# Designing a minibinder for a Leuconostoc DUF4325 domain-containing protein

Target, the DUF4325 domain-containing protein: MIVYVHDIVEDSFSPIFGKLLWQEVEKNGNVVRESEITLDFYGIDGFTTLFFNAMFIEIKEKYAKEQALKIIDKIIIKNIGDNDVKTFYRSQRGIKSKIDPENV

Starting binder: NSPSGYTREEILQAGAAILKLLQDTLEYGDLTDAQRDAIEEAIELTRKYLRAHGIYDVDLVDLSKVDKAEIAKYIDVLLAQ

Predicted starting complex, target first:
């Protein structure tokens, strides 16, 4: 499935929009059954770790540990600037530590 | 067009609450150097965002309707990096 981030969120800072992004992903398809979940960032940049933390918390809170980790690993980021790539993976590292603290 | 139903005011109120909680974390938290750097970076970005939207003094912002427990979760992930 492909989700166009700029069609969903008003800005790249607010954790409110990070939460909204994942809620729209869940409306778009069945994330458990999907093989890949592509987030296309064309036309928007300057993301914060707070934005991505809010997105990842939606996953952590809805799914059990093993399923949450599988869903996170299906996320593909496209058309994203180098600094936003770093921010995304910093946030991903943080949420994985909260989900599975023994493997950090 | 905001399908979320959030107003600009609600978004900025959440940002102000984030800044205050980040500042409390920096002052009262028992932080590693890496955790401190992450918190300080988040403070600077949040302050810049708020100032760009006309908020210079977060103490004047009404936070009574902000879900502070939810915001704490976002910050807690910063500490786990």
């Amino acid at each position: 499935m492909i989700v166009y981030v700029h069609d969903i969120v008003e800005d790249s800072f607010s954790p409110i929009f990070g939460k909204l992004l994942w809620q729209e992903v869940e409306k778009n398809g069945n994330v458990v059954r999907e093989s890949e979940i592509t987030l296309d960032f064309y036309g928007i940049d300057g993301f914060t770790t707070l934005f991505f933390n809010a997105m990842f918390i939606e996953i952590k809170e809805k799914y059990a540990k093993e399923q949450a980790l599988k869903i996170i690993d299906k996320i593909i980021i496209k058309n994203i600037g180098d600094n936003d790539v770093k921010t995304f993976y910093r946030s991903q590292r943080g949420i994985k530590s909260k989900i599975d603290p023994e493997n950090v | 067009n905001s399908p979320s139903g959030y107003t600009r005011e609600e978004i900025l109120q959440a940002g102000a609450a984030i800044l205050k909680l980040l500042q409390d974390t920096l002052e009262y938290g028992d932080l590693t150097d890496a955790q401190r750097d992450a918190i300080e970076e988040a403070i600077e970005l949040t302050r810049k965002y708020l100032r760009a939207h006309g908020i210079y003094d977060v103490d004047l912002v009404d936070l009574s309707k902000v879900d502070k427990a939810e915001i704490a979760k976002y910050i807690d992930v910063l500490l786990a990096q």

Every structure and outcome here comes from computational prediction, with nothing measured in a laboratory.

## Helices 2 and 3 near the target's Leu50

Once the binder carries Tyr74 to Trp, predicted affinity is far lower than that of the parent, the best design so far. In helix 3, Tyr74 packs against the target's Pro15, Ala54 and Ile57 and shares a backbone hydrogen bond with Asn53. With tryptophan, the complex cannot be modelled reliably. The larger double ring may not fit this closely surrounded site, so tyrosine stays.

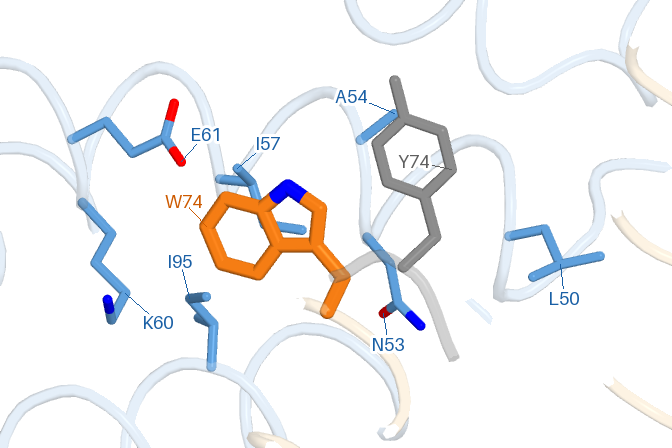
Tyr74 to Trp, overlaid on the parent's pose, with the old side chain gray, the new one orange and target residues, including Asn53, Ala54 and Ile57, blue. Throughout, dashed lines are the polar contacts of just the one model drawn; some don't hold up in repeat predictions, and the text doesn't count them.

Ala42 to Gln, in binder helix 2, is predicted to be highly favorable for binding. Alanine makes no lasting contact, whereas glutamine reaches the target's Leu50, probably covering exposed nonpolar surface with its longer stem. Elsewhere, the binder's Tyr74 gains packing with target Asn53, and its Asp76 loses a salt bridge to target Lys98. This design becomes the parent.

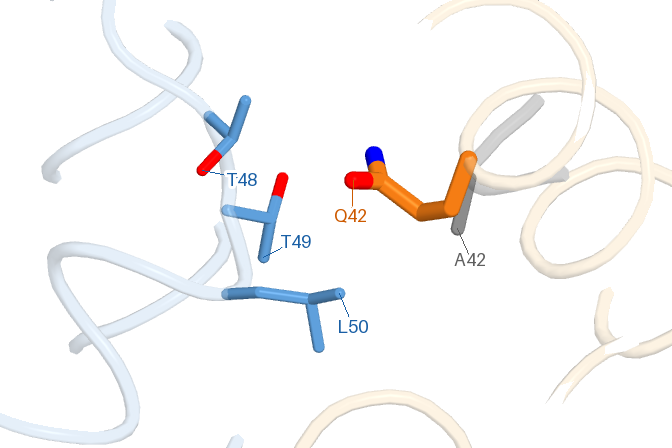
Ala42 to Gln beside target Thr48, Thr49 and Leu50.

Bearing Leu78 to Tyr in helix 3, the binder is expected to bind much less strongly. Both side chains touch the target's Thr49, but the binder's Lys73 loses its packing on target Ile57 and Glu61, and its Ser4 leaves target Phe17. These distant losses suggest that the ring nudges the binder out of position. Leucine is kept.

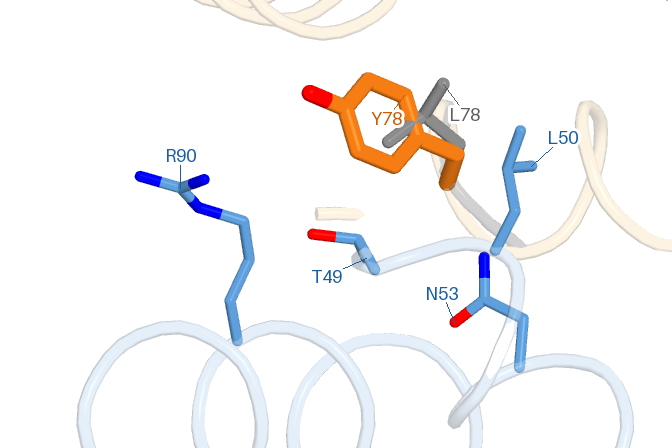
Leu78 to Tyr with target Thr49, Leu50, Asn53 and Arg90.

Ile75 to Ala, in the same helix, probably makes a far worse binder, according to the prediction. Isoleucine only grazes the target's Leu50, and alanine loses that touch, while the binder's Gln42 gains a hydrogen bond to target Thr49. The contacts hardly explain so large a drop; perhaps Ile75 supports the binder's own helical packing. It stays.

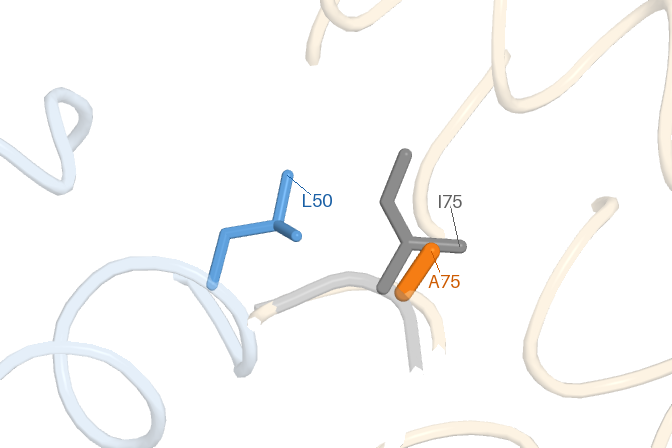
Ile75 to Ala near target Leu50.

## Charged positions facing Arg90 and Lys19

The Glu41 to Gln variant is predicted to leave the binder less able to bind. Glu41, in helix 2, forms a salt bridge with the target's Arg90. Glutamine is similar in size but uncharged and makes no stable contact, which suggests that the charge matters. The parent is unchanged.

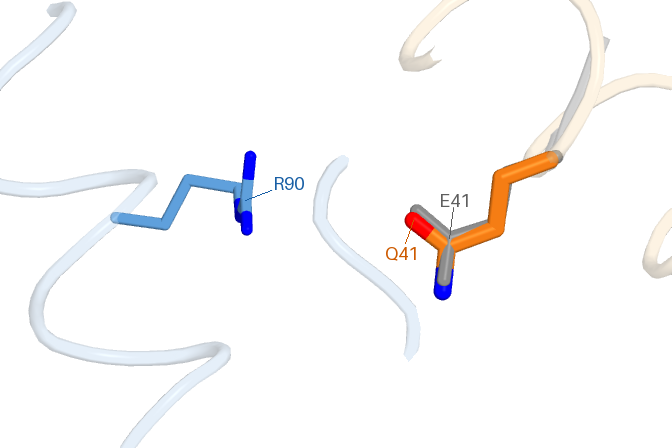
Glu41 to Gln opposite target Arg90.

With Glu41 to Trp, the modelled association also deteriorates. Tryptophan loses the salt bridge and finds no partner of its own, and a new hydrogen bond from binder Gln81 to target Arg90 does not compensate. Both mutations point to a need for negative charge here, and Glu41 remains.

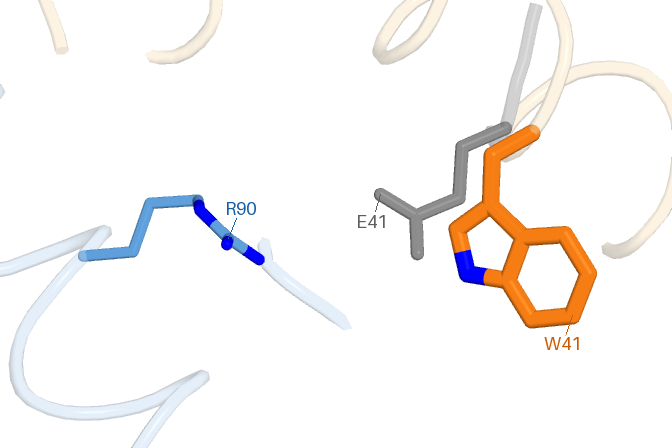
Glu41 to Trp opposite target Arg90.

Once Glu70 to Asp is in helix 3, predicted affinity is lower. Glu70 pairs with the target's Lys19 but lies near the like charges of its Glu58 and Glu61. The shorter aspartate keeps the salt bridge and avoids both, so the contacts do not explain the loss. Aspartate's weaker tendency to form helices may contribute, and glutamate is retained.

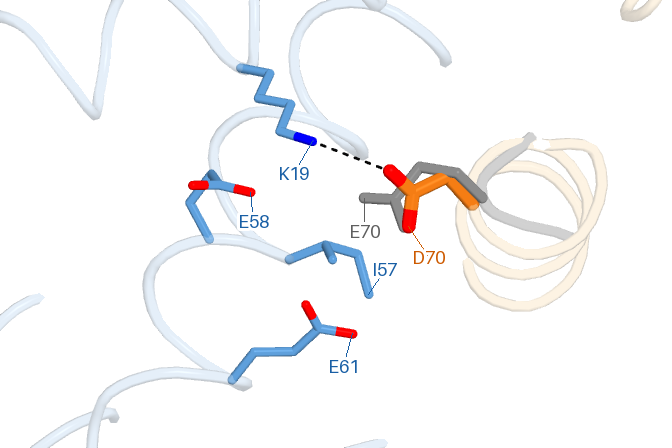
Glu70 to Asp among target Lys19, Ile57, Glu58 and Glu61.

## Helix 3 against Ile57 and Ile95

Val77 to Asn is computed to be highly unfavorable for binding. The binder's valine nestles among the target's Asn53, Ile57, Gly94 and Ile95. Asparagine adds a hydrogen bond to Asn53 but gives up Ile57 and Gly94. An amide is costly to strip of water, and one hydrogen bond probably cannot repay that cost in a largely nonpolar site. Valine stays.

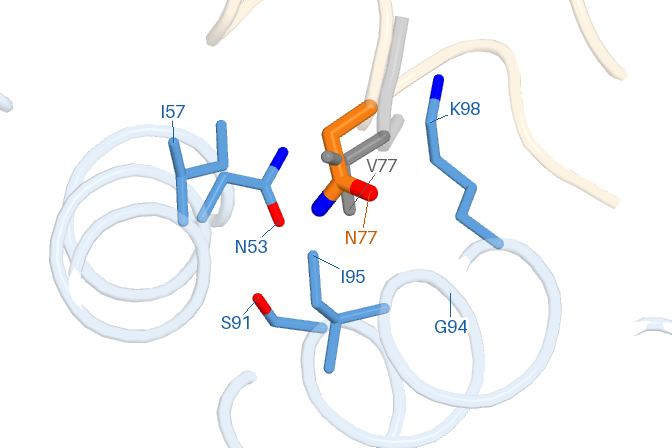
Val77 to Asn with target Asn53, Ile57, Gly94 and Ile95.

## The binder's N-terminal loop

Bearing Pro3 to Lys, the binder is predicted to bind more strongly. Proline rests against the target's Ile8. Lysine instead lies along target Asp7, Val9 and Glu10 and donates hydrogen bonds to the backbone of His6 and Val9, which proline cannot do. The binder's Ser4 also gains packing and a backbone hydrogen bond with target Glu10. A flexible, positive side chain plausibly suits this acidic stretch, and this design becomes the parent.

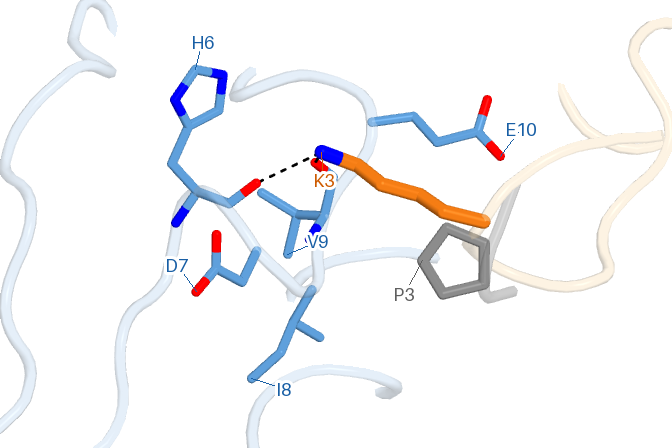
Pro3 to Lys along target His6 through Glu10.

Lys3 to Arg is probably a neutral change in the modelled complex. Arginine keeps both hydrogen bonds to the target's backbone and the packing on Glu10, though it loses Asp7 and Val9. Either long, basic side chain seems to serve, and the parent keeps lysine.

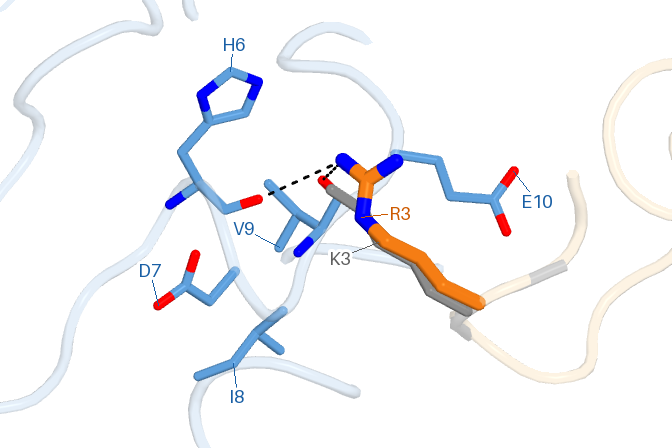
Lys3 to Arg along target His6 through Glu10.

## Helix 3 beside Lys98

The Asp76 to Glu variant is expected to leave the binder about as able to bind. The parent's aspartate only brushes the target's Lys98, while the longer glutamate forms a salt bridge with it. Water may compete well for this ion pair, leaving little net gain. The mutation is not carried forward.

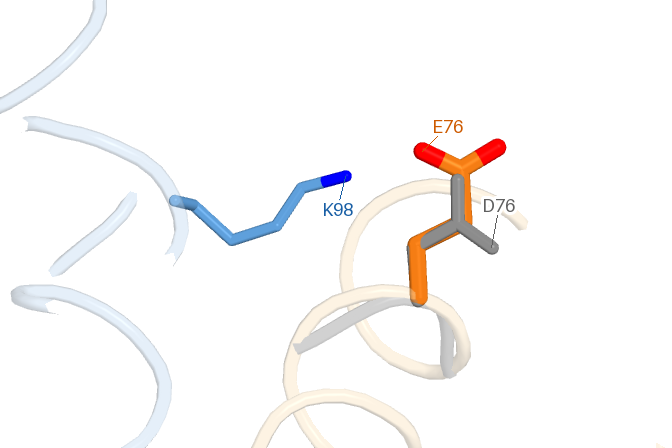
Asp76 to Glu near target Lys98.

## Helices 1 and 2 around Pro15 and Leu50

With Ile18 to Phe, in binder helix 1, the predicted association deteriorates sharply. Isoleucine packs on the target's Pro15, whereas phenylalanine meets Leu50 instead. The binder's Lys3 and Ser4 also lose hydrogen bonds to target Val9 and Glu10, respectively. The rigid ring may displace the helix and the loop before it, so isoleucine stays.

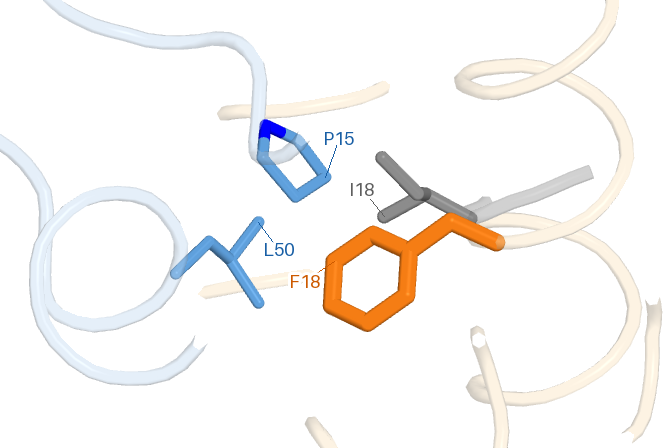
Ile18 to Phe with target Pro15 and Leu50.

Once Gln42 to Arg is in the binder, computed affinity is far lower. The glutamine sits against the target's Leu50, but arginine yields no dependable model of the complex. With alanine apparently too short, arginine may be too long or too highly charged for this spot. Glutamine is kept.

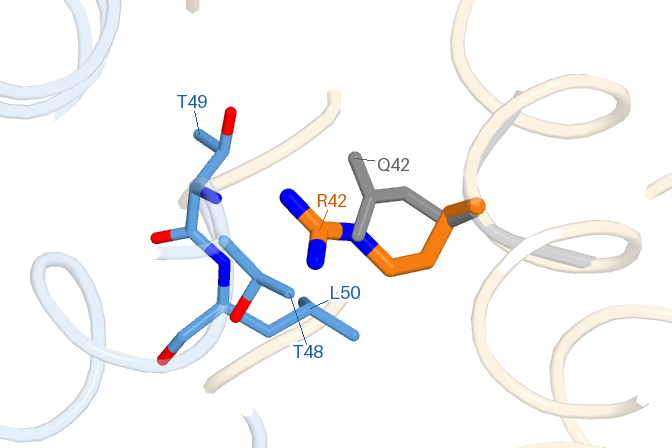
Gln42 to Arg, overlaid on the parent's pose, beside target Thr48, Thr49 and Leu50.

Ala14 to His, in binder helix 1, is predicted to favor binding. Alanine touches only the target's Ile16, while histidine covers Pro15 too, and flat rings often pack well against proline. The binder's Leu78 also gains contact with target Leu50, and its Lys3 trades hydrogen bonds to the backbone of target His6 and Val9 for one to the backbone of Asp7. The added packing probably accounts for the gain, and this design becomes the parent.

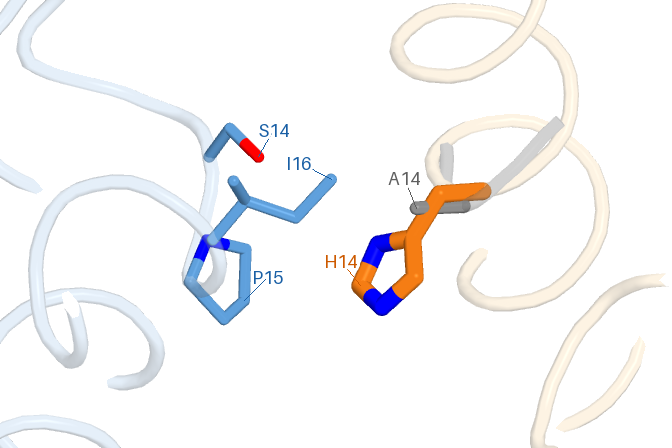
Ala14 to His beside target Ser14, Pro15 and Ile16.

Bearing Ile18 to Gln, the binder is expected to bind with essentially unchanged strength. Glutamine keeps isoleucine's contact with the target's Pro15 and adds Leu50. Since phenylalanine also reaches Leu50 but abandons Pro15, staying on Pro15 appears to matter more. The parent keeps isoleucine.

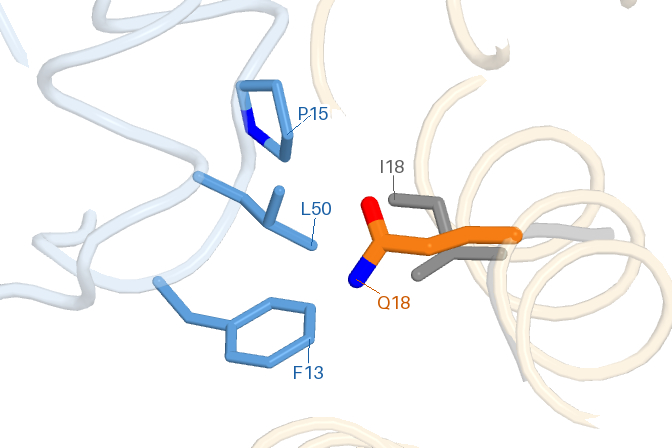
Ile18 to Gln with target Phe13, Pro15 and Leu50.

## Position 76 of helix 3

Asp76 to Ala is probably neutral for predicted binding. Like aspartate, alanine only skims the target's Lys98. Together with the glutamate result, this suggests that charge here contributes little, and the parent is unchanged.

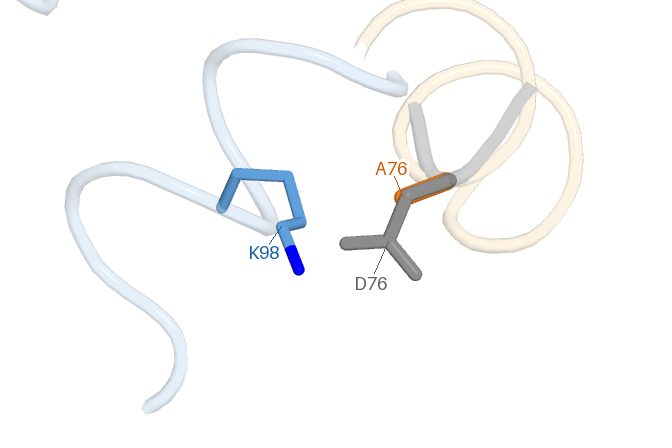
Asp76 to Ala near target Lys98.

## What the target wants from a binder

The best design carries Pro3 to Lys, Ala14 to His and Ala42 to Gln. Its interface is modelled with confidence, and it is predicted to bind far better than the starting binder.

Final binder: NSKSGYTREEILQHGAAILKLLQDTLEYGDLTDAQRDAIEEQIELTRKYLRAHGIYDVDLVDLSKVDKAEIAKYIDVLLAQ

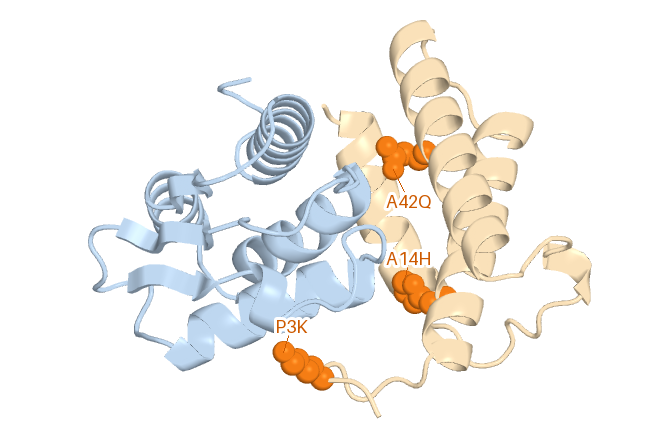
The final complex, with the target pale blue, the binder pale orange and side chains that differ from the start shown as orange spheres.

The predictions favor close packing from helix 3: the binder's Tyr74 against target Pro15, Ala54 and Ile57, its small nonpolar Val77 between target Ile57 and Ile95, and its Leu78 on target Thr49 and Leu50, with Ile75 retained nearby. From the other helices, they favor glutamine at binder position 42 to reach target Leu50, and histidine at 14 with isoleucine or glutamine at 18 to cover target Pro15.

Among charged positions, they favor glutamate at binder positions 41 and 70, facing target Arg90 and Lys19, and lysine or arginine at position 3, along the target's acidic stretch. Position 76 tolerates aspartate, glutamate or alanine.

The predictions argue against bulkier rings at binder positions 18, 74 and 78, arginine at 42, alanine at 75, asparagine at 77, aspartate at 70 and losing the charge at 41. An extra hydrogen bond or salt bridge does not by itself ensure better predicted binding, especially when it costs established packing.